# Antibody substitutions against a HotDog ACOT-type domain

A methionine, the target's next-to-last residue, lies in a helix against the heavy chain of the starting antibody Fv. The target is a HotDog ACOT-type domain-containing protein from Euryarchaeota. Every structure and outcome here is computed, and none is confirmed by experiment.

Target sequence: MSIMDTSAGMAASKFAHREFVTISVDALKFRKPAYQGDLIRTTAKVVWTSPRTAGLHVTSCRMSRSKWEGEEICSGFFFMVAIDDSMKPISIPQFTPNTEEEKLFWNLAKTARDAMK

Starting Fv: VH: QVQLVQSGAEVKETGESLNISCKVSGNSFDIAILSWVRQMPGNGLEWMGRIIVIFDSINYRPSFQGHVTISADKSTSTAYLQWRSLKASDTAMYYCARPPRGGSVSGRGGGGLAIWGQGTMVTVSS VL: EIVMTQSPLTLPVTPGAPASISCRSSQSLLDILGNSLLDWYLQKPGQSPQLLIYLASKRFSGVPDRFSGSGSGTDFTLKISRVEAEDVGVYYCMQSITWSDFGQGTRLEIK

Folding the sequences together gives this model.
């Protein structure tokens, strides 16, 4: 199970207090290689919603012991659907972007979702 | 448990239209990612395309683009594979298949195909 | 288009012996998550295909532990530690990074 998928699921569940299943993943940036033994930090946040779907931006960074900041090795959008015990899609709280950064990521996520078709 | 039940065998002539179906049992249709797979007589498997039902997002293998139409009907929990005009080379077994819960986490194809329909044999005479 | 090449195409095996099947892709199958999007399927005679291995190395639920998958990027191997009669059939690898492509299949036979 991927660290990025688990981080996305935890972030979505924290946002909406629901079980989520991952439906698709789309990349915004090309990845750099990650090697066995690398220290990897993964962060996820909800950046976009529709009535039953959350879009999360997930970033993984390689942490250098000689530097204070990590190097981004990959990022992408996860699109996840809230479900009940019968695996039927259910409604979630809606995210409203307020800052310019939030509006940017909302639009990037929406573009990624729309490009799937 | 989720099951995929396909429509029955078809015997058709070149130039006829055809619509074959794949019904998903239970309540998981909306989150399904359904692939269609062709197997010509005596040959291997060929992935044709898949639909992400909740997004109405369809990706075809390029060789099948424009030759078949994949669709879904949420009200009947049924996915479809449709030909407007059959060719003799369309004679094959057709499977629908899907992952067990959500879908492929990444990529644009249809991986993790744990659940398969029983297949629909299509015979097209020239 | 990603070309998937399996070898061998036919694999006769003595019962109880190990078996190994190779699958190579013309391009890397690594996704943004660091997974190799490579599955292994078995089609037994007269049956629908069944999933054995996903994400190159993860065994699907209910698949015996004598089956194992390995490899990353472009080179992948399916191993059967001890072949049994019920393992007869055609084995396919499949990539799903761009669309999906099956390998041409490996027919495992008991000699």
């Amino acid at each position: 199970m991927s660290i990025m998928d688990t981080s996305a699921g935890m972030a979505a569940s924290k946002f909406a207090h629901r079980e989520f299943v991952t439906i698709s993943v789309d990349a915004l940036k090309f990845r750099k290689p990650a090697y066995q033994g690398d220290l990897i930090r993964t962060t996820a946040k909800v950046v976009w919603t529709s009535p039953r779907t959350a879009g999360l931006h997930v970033t993984s960074c390689r942490m250098s012991r000689s530097k204070w900041e990590g190097e981004e090795i990959c990022s992408g959008f996860f699109f996840m659907v809230a479900i009940d015990d019968s695996m039927k899609p259910i409604s979630i709280p809606q995210f409203t972007p307020n800052t310019e950064e939030e509006k940017l990521f909302w639009n990037l996520a929406k573009t990624a979702r729309d490009a799937m078709k | 448990q989720v099951q995929l039940v396909q429509s029955g065998a078809e015997v058709k002539e070149t130039g006829e239209s055809l619509n074959i179906s794949c019904k998903v049992s239970g309540n998981s249709f909306d989150i399904a990612i359904l692939s269609w797979v062709r197997q010509m007589p005596g040959n291997g498997l060929e992935w044709m395309g898949r639909i992400i039902v909740i997004f109405d997002s369809i990706n075809y293998r390029p060789s099948f683009q424009g030759h078949v139409t994949i669709s879904a009907d949420k009200s009947t929990s049924t996915a479809y594979l449709q030909w407007r005009s059959l060719k003799a080379s369309d004679t094959a077994m057709y499977y629908c298949a899907r992952p067990p819960r959500g879908g492929s986490v990444s990529g644009r194809g249809g991986g993790g195909l744990a659940i398969w329909g029983q297949g629909t044999m299509v015979t097209v005479s020239s | 288009e990603i070309v998937m090449t399996q070898s061998p195409l036919t694999l006769p095996v003595t019962p109880g012996a190990p078996a190994s099947i190779s699958c190579r892709s013309s391009q890397s199958l690594l996704d943004i998550l660091g997974n190799s999007l490579l599955d292994w399927y078995l089609q037994k005679p007269g049956q629908s295909p069944q999933l054995l291995i996903y994400l190159a190395s993860k065994r699907f639920s209910g698949v015996p532990d004598r089956f194992s998958g390995s490899g990353s990027g472009t080179d992948f191997t399916l191993k059967i530690s001890r072949v049994e009669a019920e393992d007869v059939g055609v084995y396919y690898c499949m990539q799903s990074i761009t669309w999906s492509d099956f390998g041409q299949g490996t027919r495992l036979e008991i000699k």

H: and L: mark the antibody's heavy and light chains, and unprefixed residues are the target's. Numbering is sequential along each chain. Each candidate is made from, and compared with, the working design: the best so far, initially the starting Fv.

## H:V105->R

Problem: H:V105, in CDR-H3, forms a backbone hydrogen bond with strand residue V25. What happens to predicted affinity with H:V105->R?

Solution: It holds steady, and the working design stays. Arginine only brushes M1, S24 and V25. The hydrogen bond disappears, with no obvious compensation.

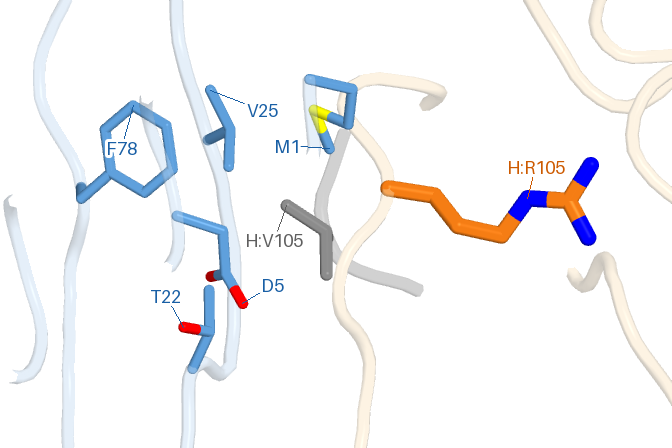
H:V105->R near V25 and M1, with the old side chain gray, the new one orange and target residues blue. The close-ups each come from a single predicted structure, whose polar contacts are dashed; the text counts only contacts that most of the models share.

## H:D56->G, H:G103->L, H:S104->I, L:D31->N

Problem: The original residues graze K117, T22, I23 and R31, respectively. Does replacing them give better predicted affinity?

Solution: No, far poorer, and the candidate is dropped. It has no reliable modelled placement. Larger CDR-H3 side chains may crowd the target's strand, but no substitution is isolated.

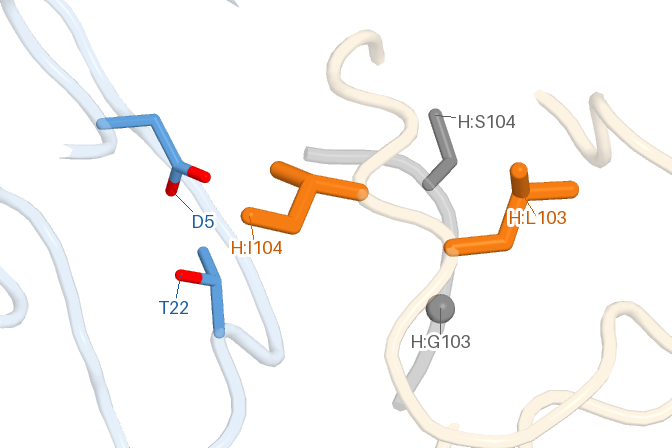
H:S104->I and H:G103->L overlaid on the earlier pose, with D5 and T22.

## H:F55->W, H:S57->A, L:L33->R, L:N35->K

Problem: In CDR-H2, H:F55 nestles among I23, T53, F79, R113 and M116, while H:S57 touches M116 and K117 and hydrogen-bonds to the M116 backbone. In CDR-L1, L:L33 meets S2 and F78, and L:N35 has no steady partner. Tighter or looser predicted binding after these substitutions?

Solution: Tighter, and this becomes the working design. H:W55 keeps the same neighbors and hydrogen-bonds to T53, as its ring NH allows. H:A57 loses serine's hydrogen bond but retains the packing. L:R33 rests against F78 and L:K35 against S2, while H:I52 gains I23 and L:I32 gains G76. Tryptophan plausibly suits this largely nonpolar pocket, though the credit belongs to the group.

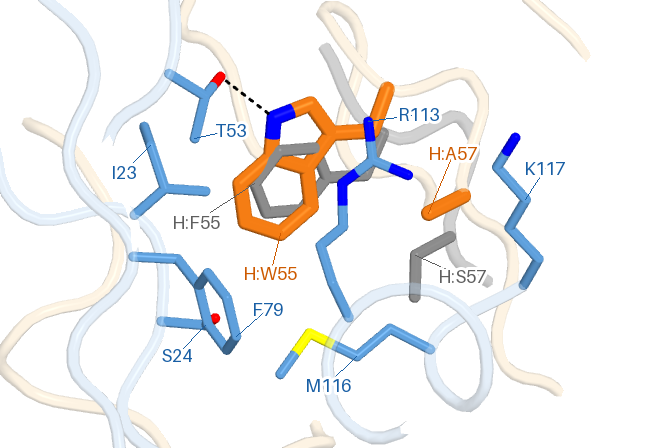
H:F55->W and H:S57->A with I23, T53, F79, R113 and M116.

## H:A57->G, H:G102->E, L:R33->G

Problem: H:A57 touches M116 and K117, H:G102 skims V21, T22 and I23, and L:R33 leans on F78. How does predicted affinity respond to these substitutions?

Solution: It falls, so none is kept. H:G57 only grazes its partners, L:G33 leaves F78 and brushes M1, and H:E102 finds no lasting contact. Packing against V81 passes from H:I54 to H:I31. The new glycines probably sacrifice useful surface and loosen their loops.

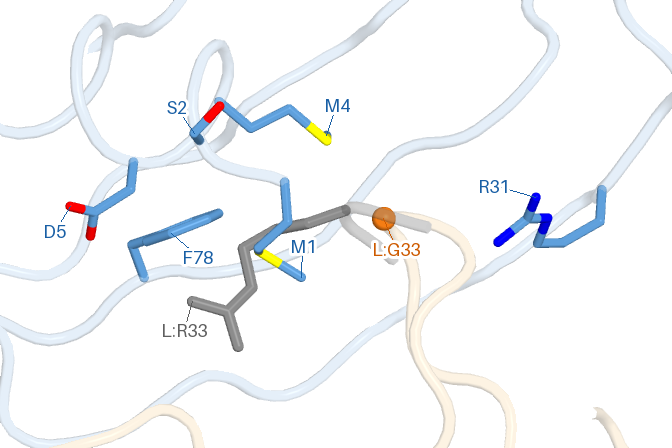
L:R33->G near M4, D5 and F78.

## L:G34->E

Problem: L:G34 makes slight contact with R31. Does L:G34->E improve predicted affinity?

Solution: No, it is about equal, and glycine stays. Glutamate skims R31 and A34 without forming a salt bridge, while L:I32 loses V25 and A27. A nearby opposite charge does not guarantee a pairing.

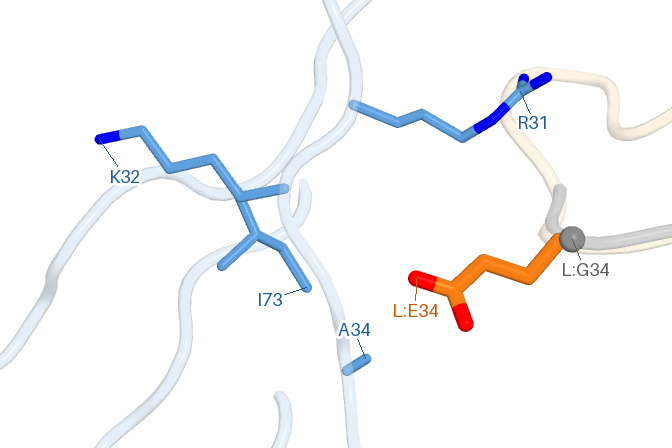
L:G34->E beside R31 and A34.

## L:I32->L

Problem: L:I32 lies against M4, V25, A27, G76 and F78. Is binding predicted to be tighter or looser after L:I32->L?

Solution: Neither, really, so isoleucine stays. Leucine keeps those contacts and adds S75. This nonpolar patch appears to accept either branching pattern in a side chain of this size.

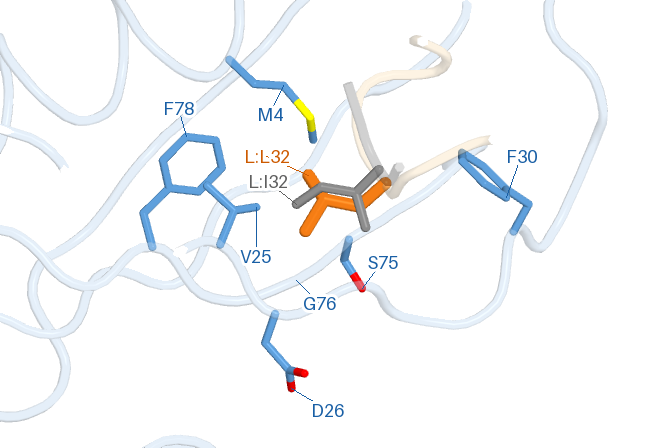
L:I32->L with M4, V25, S75, G76 and F78.

## H:N59->D, H:G103->D, H:R108->D

Problem: H:N59 grazes M116, H:G103 makes a backbone hydrogen bond with T22, and H:R108 forms a salt bridge with D26. What do aspartates at these positions do to predicted affinity?

Solution: It holds steady, and the working design is unchanged. H:D103 rests against T22, while H:D59 and H:D108 lack steady partners. L:I32 loses A27, but L:L30 and L:I32 gain backbone hydrogen bonds to L28 and D26, respectively. These may offset the lost salt bridge, or the bridge may contribute little.

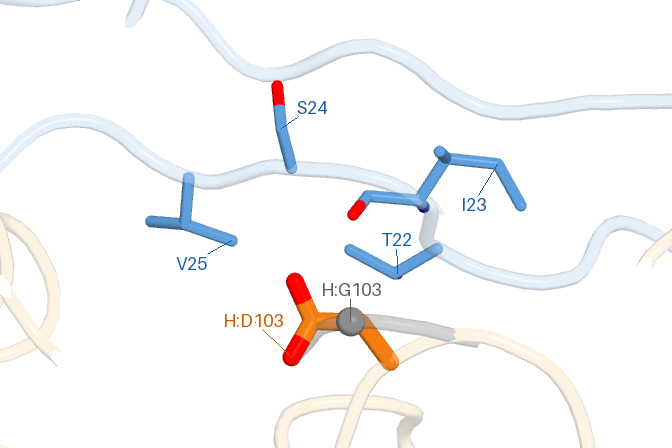
H:G103->D beside the strand from T22 to V25.

## H:N27->Y, H:I33->Y, H:G103->P, H:R108->Y

Problem: H:N27 brushes S86 and M87, H:I33 contacts I23, H:G103 hydrogen-bonds to T22, and H:R108 pairs with D26. Do these substitutions give better predicted affinity?

Solution: No, far poorer, and they are discarded. The modelled complex is too uncertain to read. Proline restricts the backbone and lacks an amide hydrogen, which could disturb pairing with T22, but the bulky tyrosines could also be responsible.

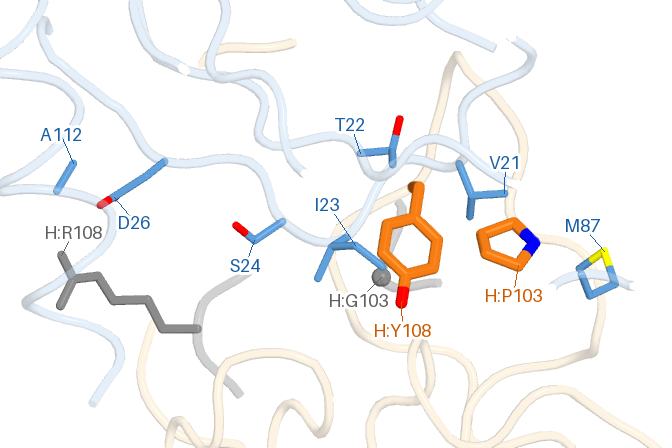
H:R108->Y and H:G103->P overlaid on the earlier pose, with T22, S24 and D26.

## H:R50->S, H:G102->S, H:R108->Q, L:I32->T

Problem: H:R50 skims M116, H:G102 skims V21 through I23, H:R108 pairs with D26, and L:I32 covers the patch around V25 and F78. Tighter or looser predicted binding with these replacements?

Solution: Far looser, with no dependable binding geometry, so the candidate is set aside. Threonine is smaller and more polar than the isoleucine and leucine this patch accepts. That makes it a suspect, though it is not tested alone.

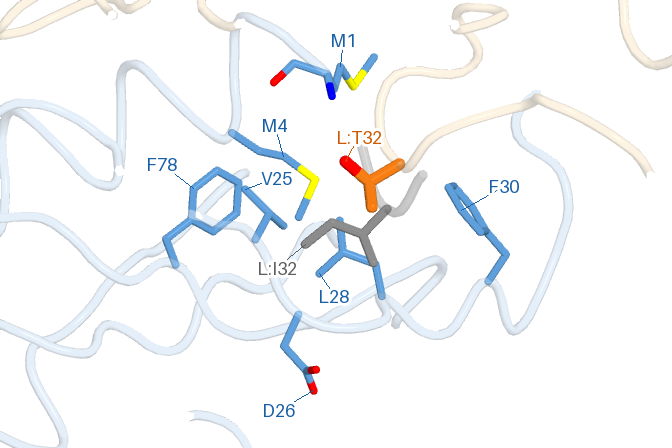
L:I32->T with M4, V25 and F78.

## H:G102->L

Problem: H:G102 lightly touches V21, T22 and I23. What happens to predicted affinity with H:G102->L?

Solution: It holds steady, and glycine remains. Leucine only grazes V21, while H:S106 gains contact with V25. The added nonpolar bulk seems to find little to cover.

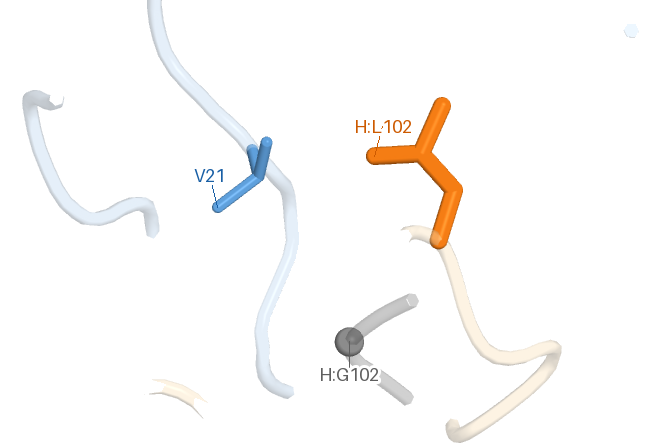
H:G102->L near V21, with the old binder overlaid on the new pose.

## H:I31->W

Problem: H:I31, in CDR-H1, makes light contact with I23, V81, I83, M87 and P89. Does H:I31->W give better predicted affinity?

Solution: No, far poorer, and isoleucine stays. The antibody no longer has a convincing modelled position. The surroundings are nonpolar, but probably too confined for tryptophan's rings.

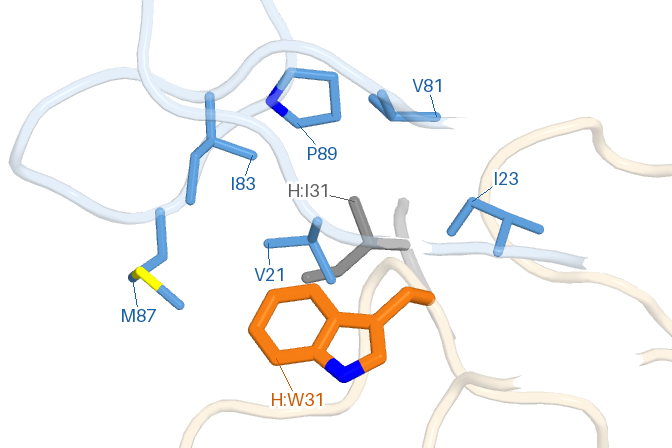
H:I31->W among I23, V81, I83, M87 and P89.

## H:I31->K

Problem: H:I31 still sits loosely among those nonpolar residues. Tighter or looser predicted binding after H:I31->K?

Solution: Far looser, again without a trustworthy placement, so lysine is rejected. Burying its charge would likely be costly. Together with tryptophan, this suggests that the position needs a compact, nonpolar side chain despite its light contacts.

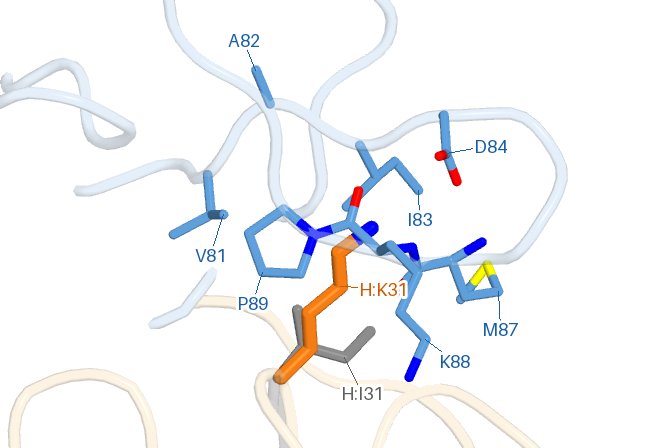
H:I31->K overlaid on the earlier pose, with V81, I83, M87 and P89.

## L:K35->R

Problem: L:K35 rests against S2, near the target's amino terminus. How does predicted affinity change with L:K35->R?

Solution: It falls, and lysine stays. Arginine makes no steady contact and L:I32 loses G76, although H:S28 gains M87. The charge is unchanged, so arginine's broader tip may simply fit less well.

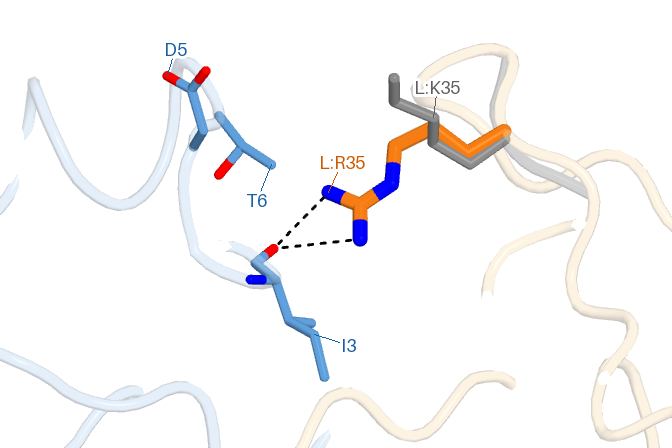
L:K35->R near I3, D5 and T6, with the old binder overlaid on the new pose.

## H:A57->E, H:I58->Q, H:R101->K, L:R33->Y

Problem: H:A57 contacts M116 and K117, which H:I58 also grazes. H:R101 brushes V21, and L:R33 leans on F78. Does this combination improve predicted affinity?

Solution: No, it is poorer, and the working design stands. H:E57 forms a salt bridge with R113 but leaves M116, H:Q58 skims K117, and H:K101 meets M87. L:Y33 spreads across M1, M4, V25, C74 and F78, and its backbone hydrogen-bonds to R31. H:S104 and H:V105 engage I23, and H:I31 gains V21. However, H:I52 loses I23, L:I32 loses V25, and the H:R108 bridge to D26 breaks. The losses may outweigh the gains, but the contacts do not settle it.

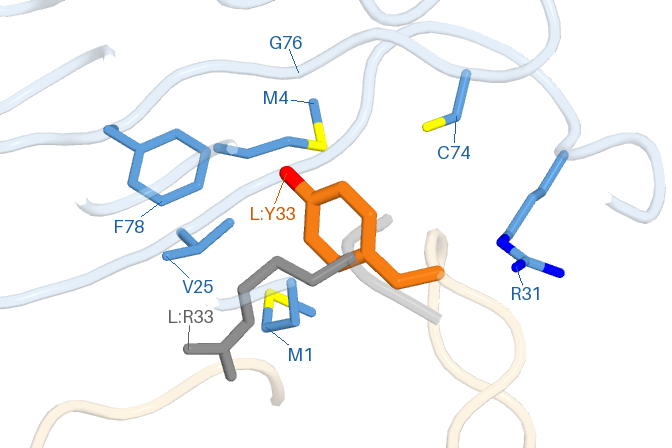
L:R33->Y with M1, M4, V25, C74 and F78.

## H:N27->Y, H:D30->I, H:I58->W

Problem: H:N27 skims S86 and M87, H:D30 lies against P89, and H:I58 grazes M116 and K117. Tighter or looser predicted binding with these more hydrophobic residues?

Solution: Looser, so none carries forward. Each keeps essentially the same contacts, leaving the decline unexplained. The extra nonpolar surface may just remain exposed to water.

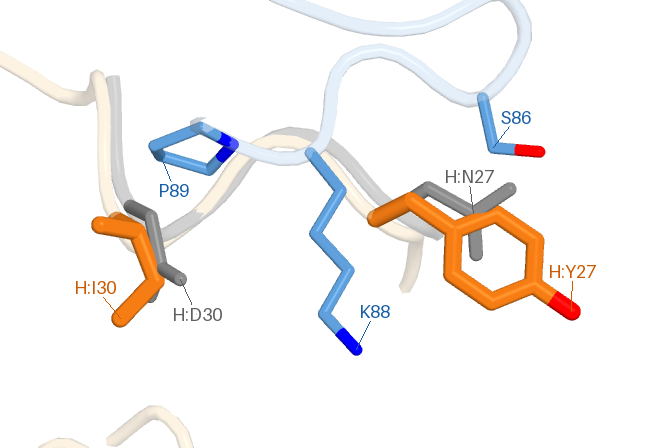
H:N27->Y and H:D30->I near S86, K88 and P89.

## H:R101->Y

Problem: H:R101, in CDR-H3, has only a glancing contact with V21. What happens to predicted affinity with H:R101->Y?

Solution: It rises, making this the working design. Tyrosine settles against V21, I83 and M87, nonpolar partners that plausibly suit its ring. H:S104 now meets I23, while H:V105 touches S24 and forms a backbone hydrogen bond with I23. The gain comes despite losing the salt bridge between H:R108 and D26.

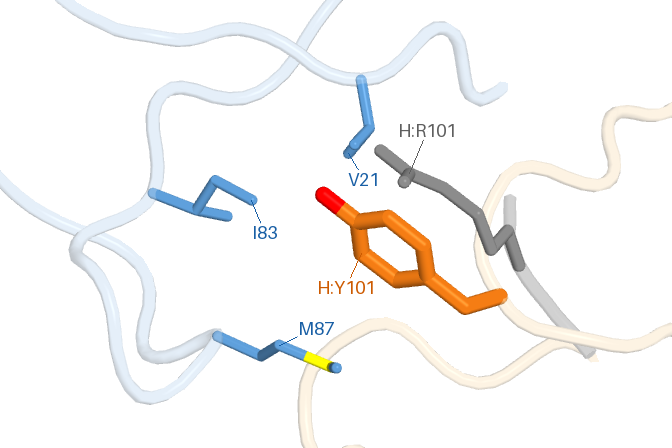
H:R101->Y with V21, I83 and M87.

## H:Y101->R, H:G112->Y, L:S36->N

Problem: H:Y101 lies against V21, I83 and M87, while H:G112 and L:S36 have no steady target contact. Do these substitutions give better predicted affinity?

Solution: Yes, better, and all are kept. The restored H:R101 contacts M87, and H:N59 gains a hydrogen bond to the M116 backbone. Neither H:Y112 nor L:N36 steadily touches the target. Since reversing the previous substitution alone would lower predicted affinity, one or both presumably help indirectly, perhaps by shaping their loops.

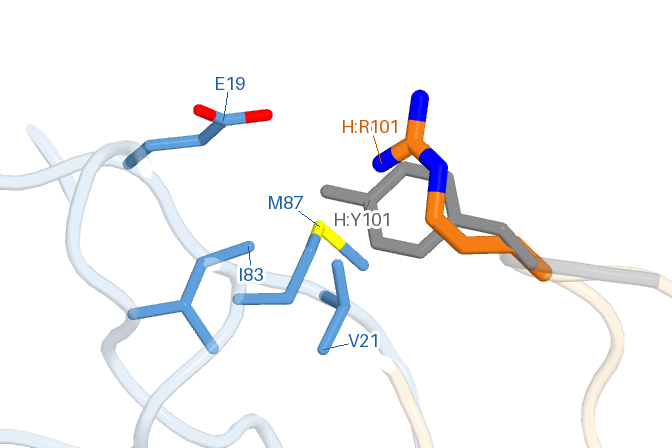
H:Y101->R with E19, V21, I83 and M87.

## The resulting design

That last candidate is the best overall, with a confidently modelled interface and far better predicted binding than the start. It carries H:F55->W, H:S57->A, H:G112->Y, L:L33->R, L:N35->K and L:S36->N.

Final Fv: VH: QVQLVQSGAEVKETGESLNISCKVSGNSFDIAILSWVRQMPGNGLEWMGRIIVIWDAINYRPSFQGHVTISADKSTSTAYLQWRSLKASDTAMYYCARPPRGGSVSGRGGGYLAIWGQGTMVTVSS VL: EIVMTQSPLTLPVTPGAPASISCRSSQSLLDIRGKNLLDWYLQKPGQSPQLLIYLASKRFSGVPDRFSGSGSGTDFTLKISRVEAEDVGVYYCMQSITWSDFGQGTRLEIK

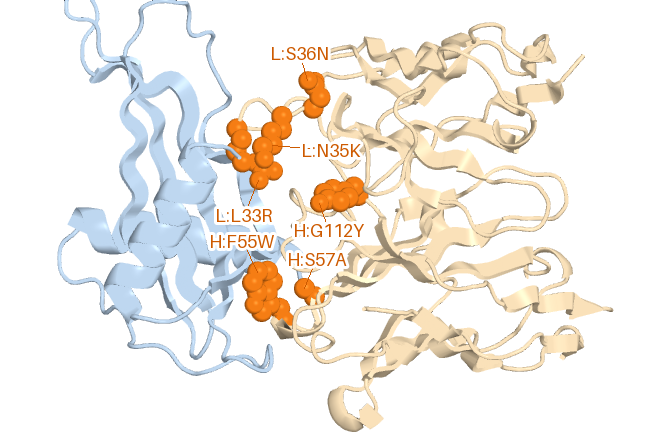
The final complex, with the target pale blue, the binder pale orange and side chains that differ from the start as orange spheres.

## What this target wants

The predictions favor a large aromatic residue in the pocket lined by I23, T53, F79, V81, R113 and M116. H:W55 fills it and hydrogen-bonds to T53, flanked by nonpolar H:I52, H:I54 and H:A57. They also favor compact, nonpolar isoleucine at heavy position 31, and isoleucine or leucine at light position 32, against M4, V25, A27 and G76.

Along the target's strand, the modelled interface relies on backbone hydrogen bonds, from H:V105 to I23 and V25 and from H:G107 to D26. Near M87, heavy position 101 accommodates tyrosine or arginine, depending on the surrounding sequence. At the edges, L:R33 and L:K35 pair with D5, H:D30 pairs with K88, and H:N27 and H:N59 hydrogen-bond to the backbones of S86 and M116. The H:R108 bridge to D26 appears dispensable.

The predictions most clearly disfavor tryptophan or lysine at heavy position 31 and arginine at light position 35. With less certainty, because the substitutions come in groups, they discourage trimming contact residues to glycine, putting proline at heavy position 103, making light position 32 polar, and adding hydrophobic bulk at the rim where it finds no new partner.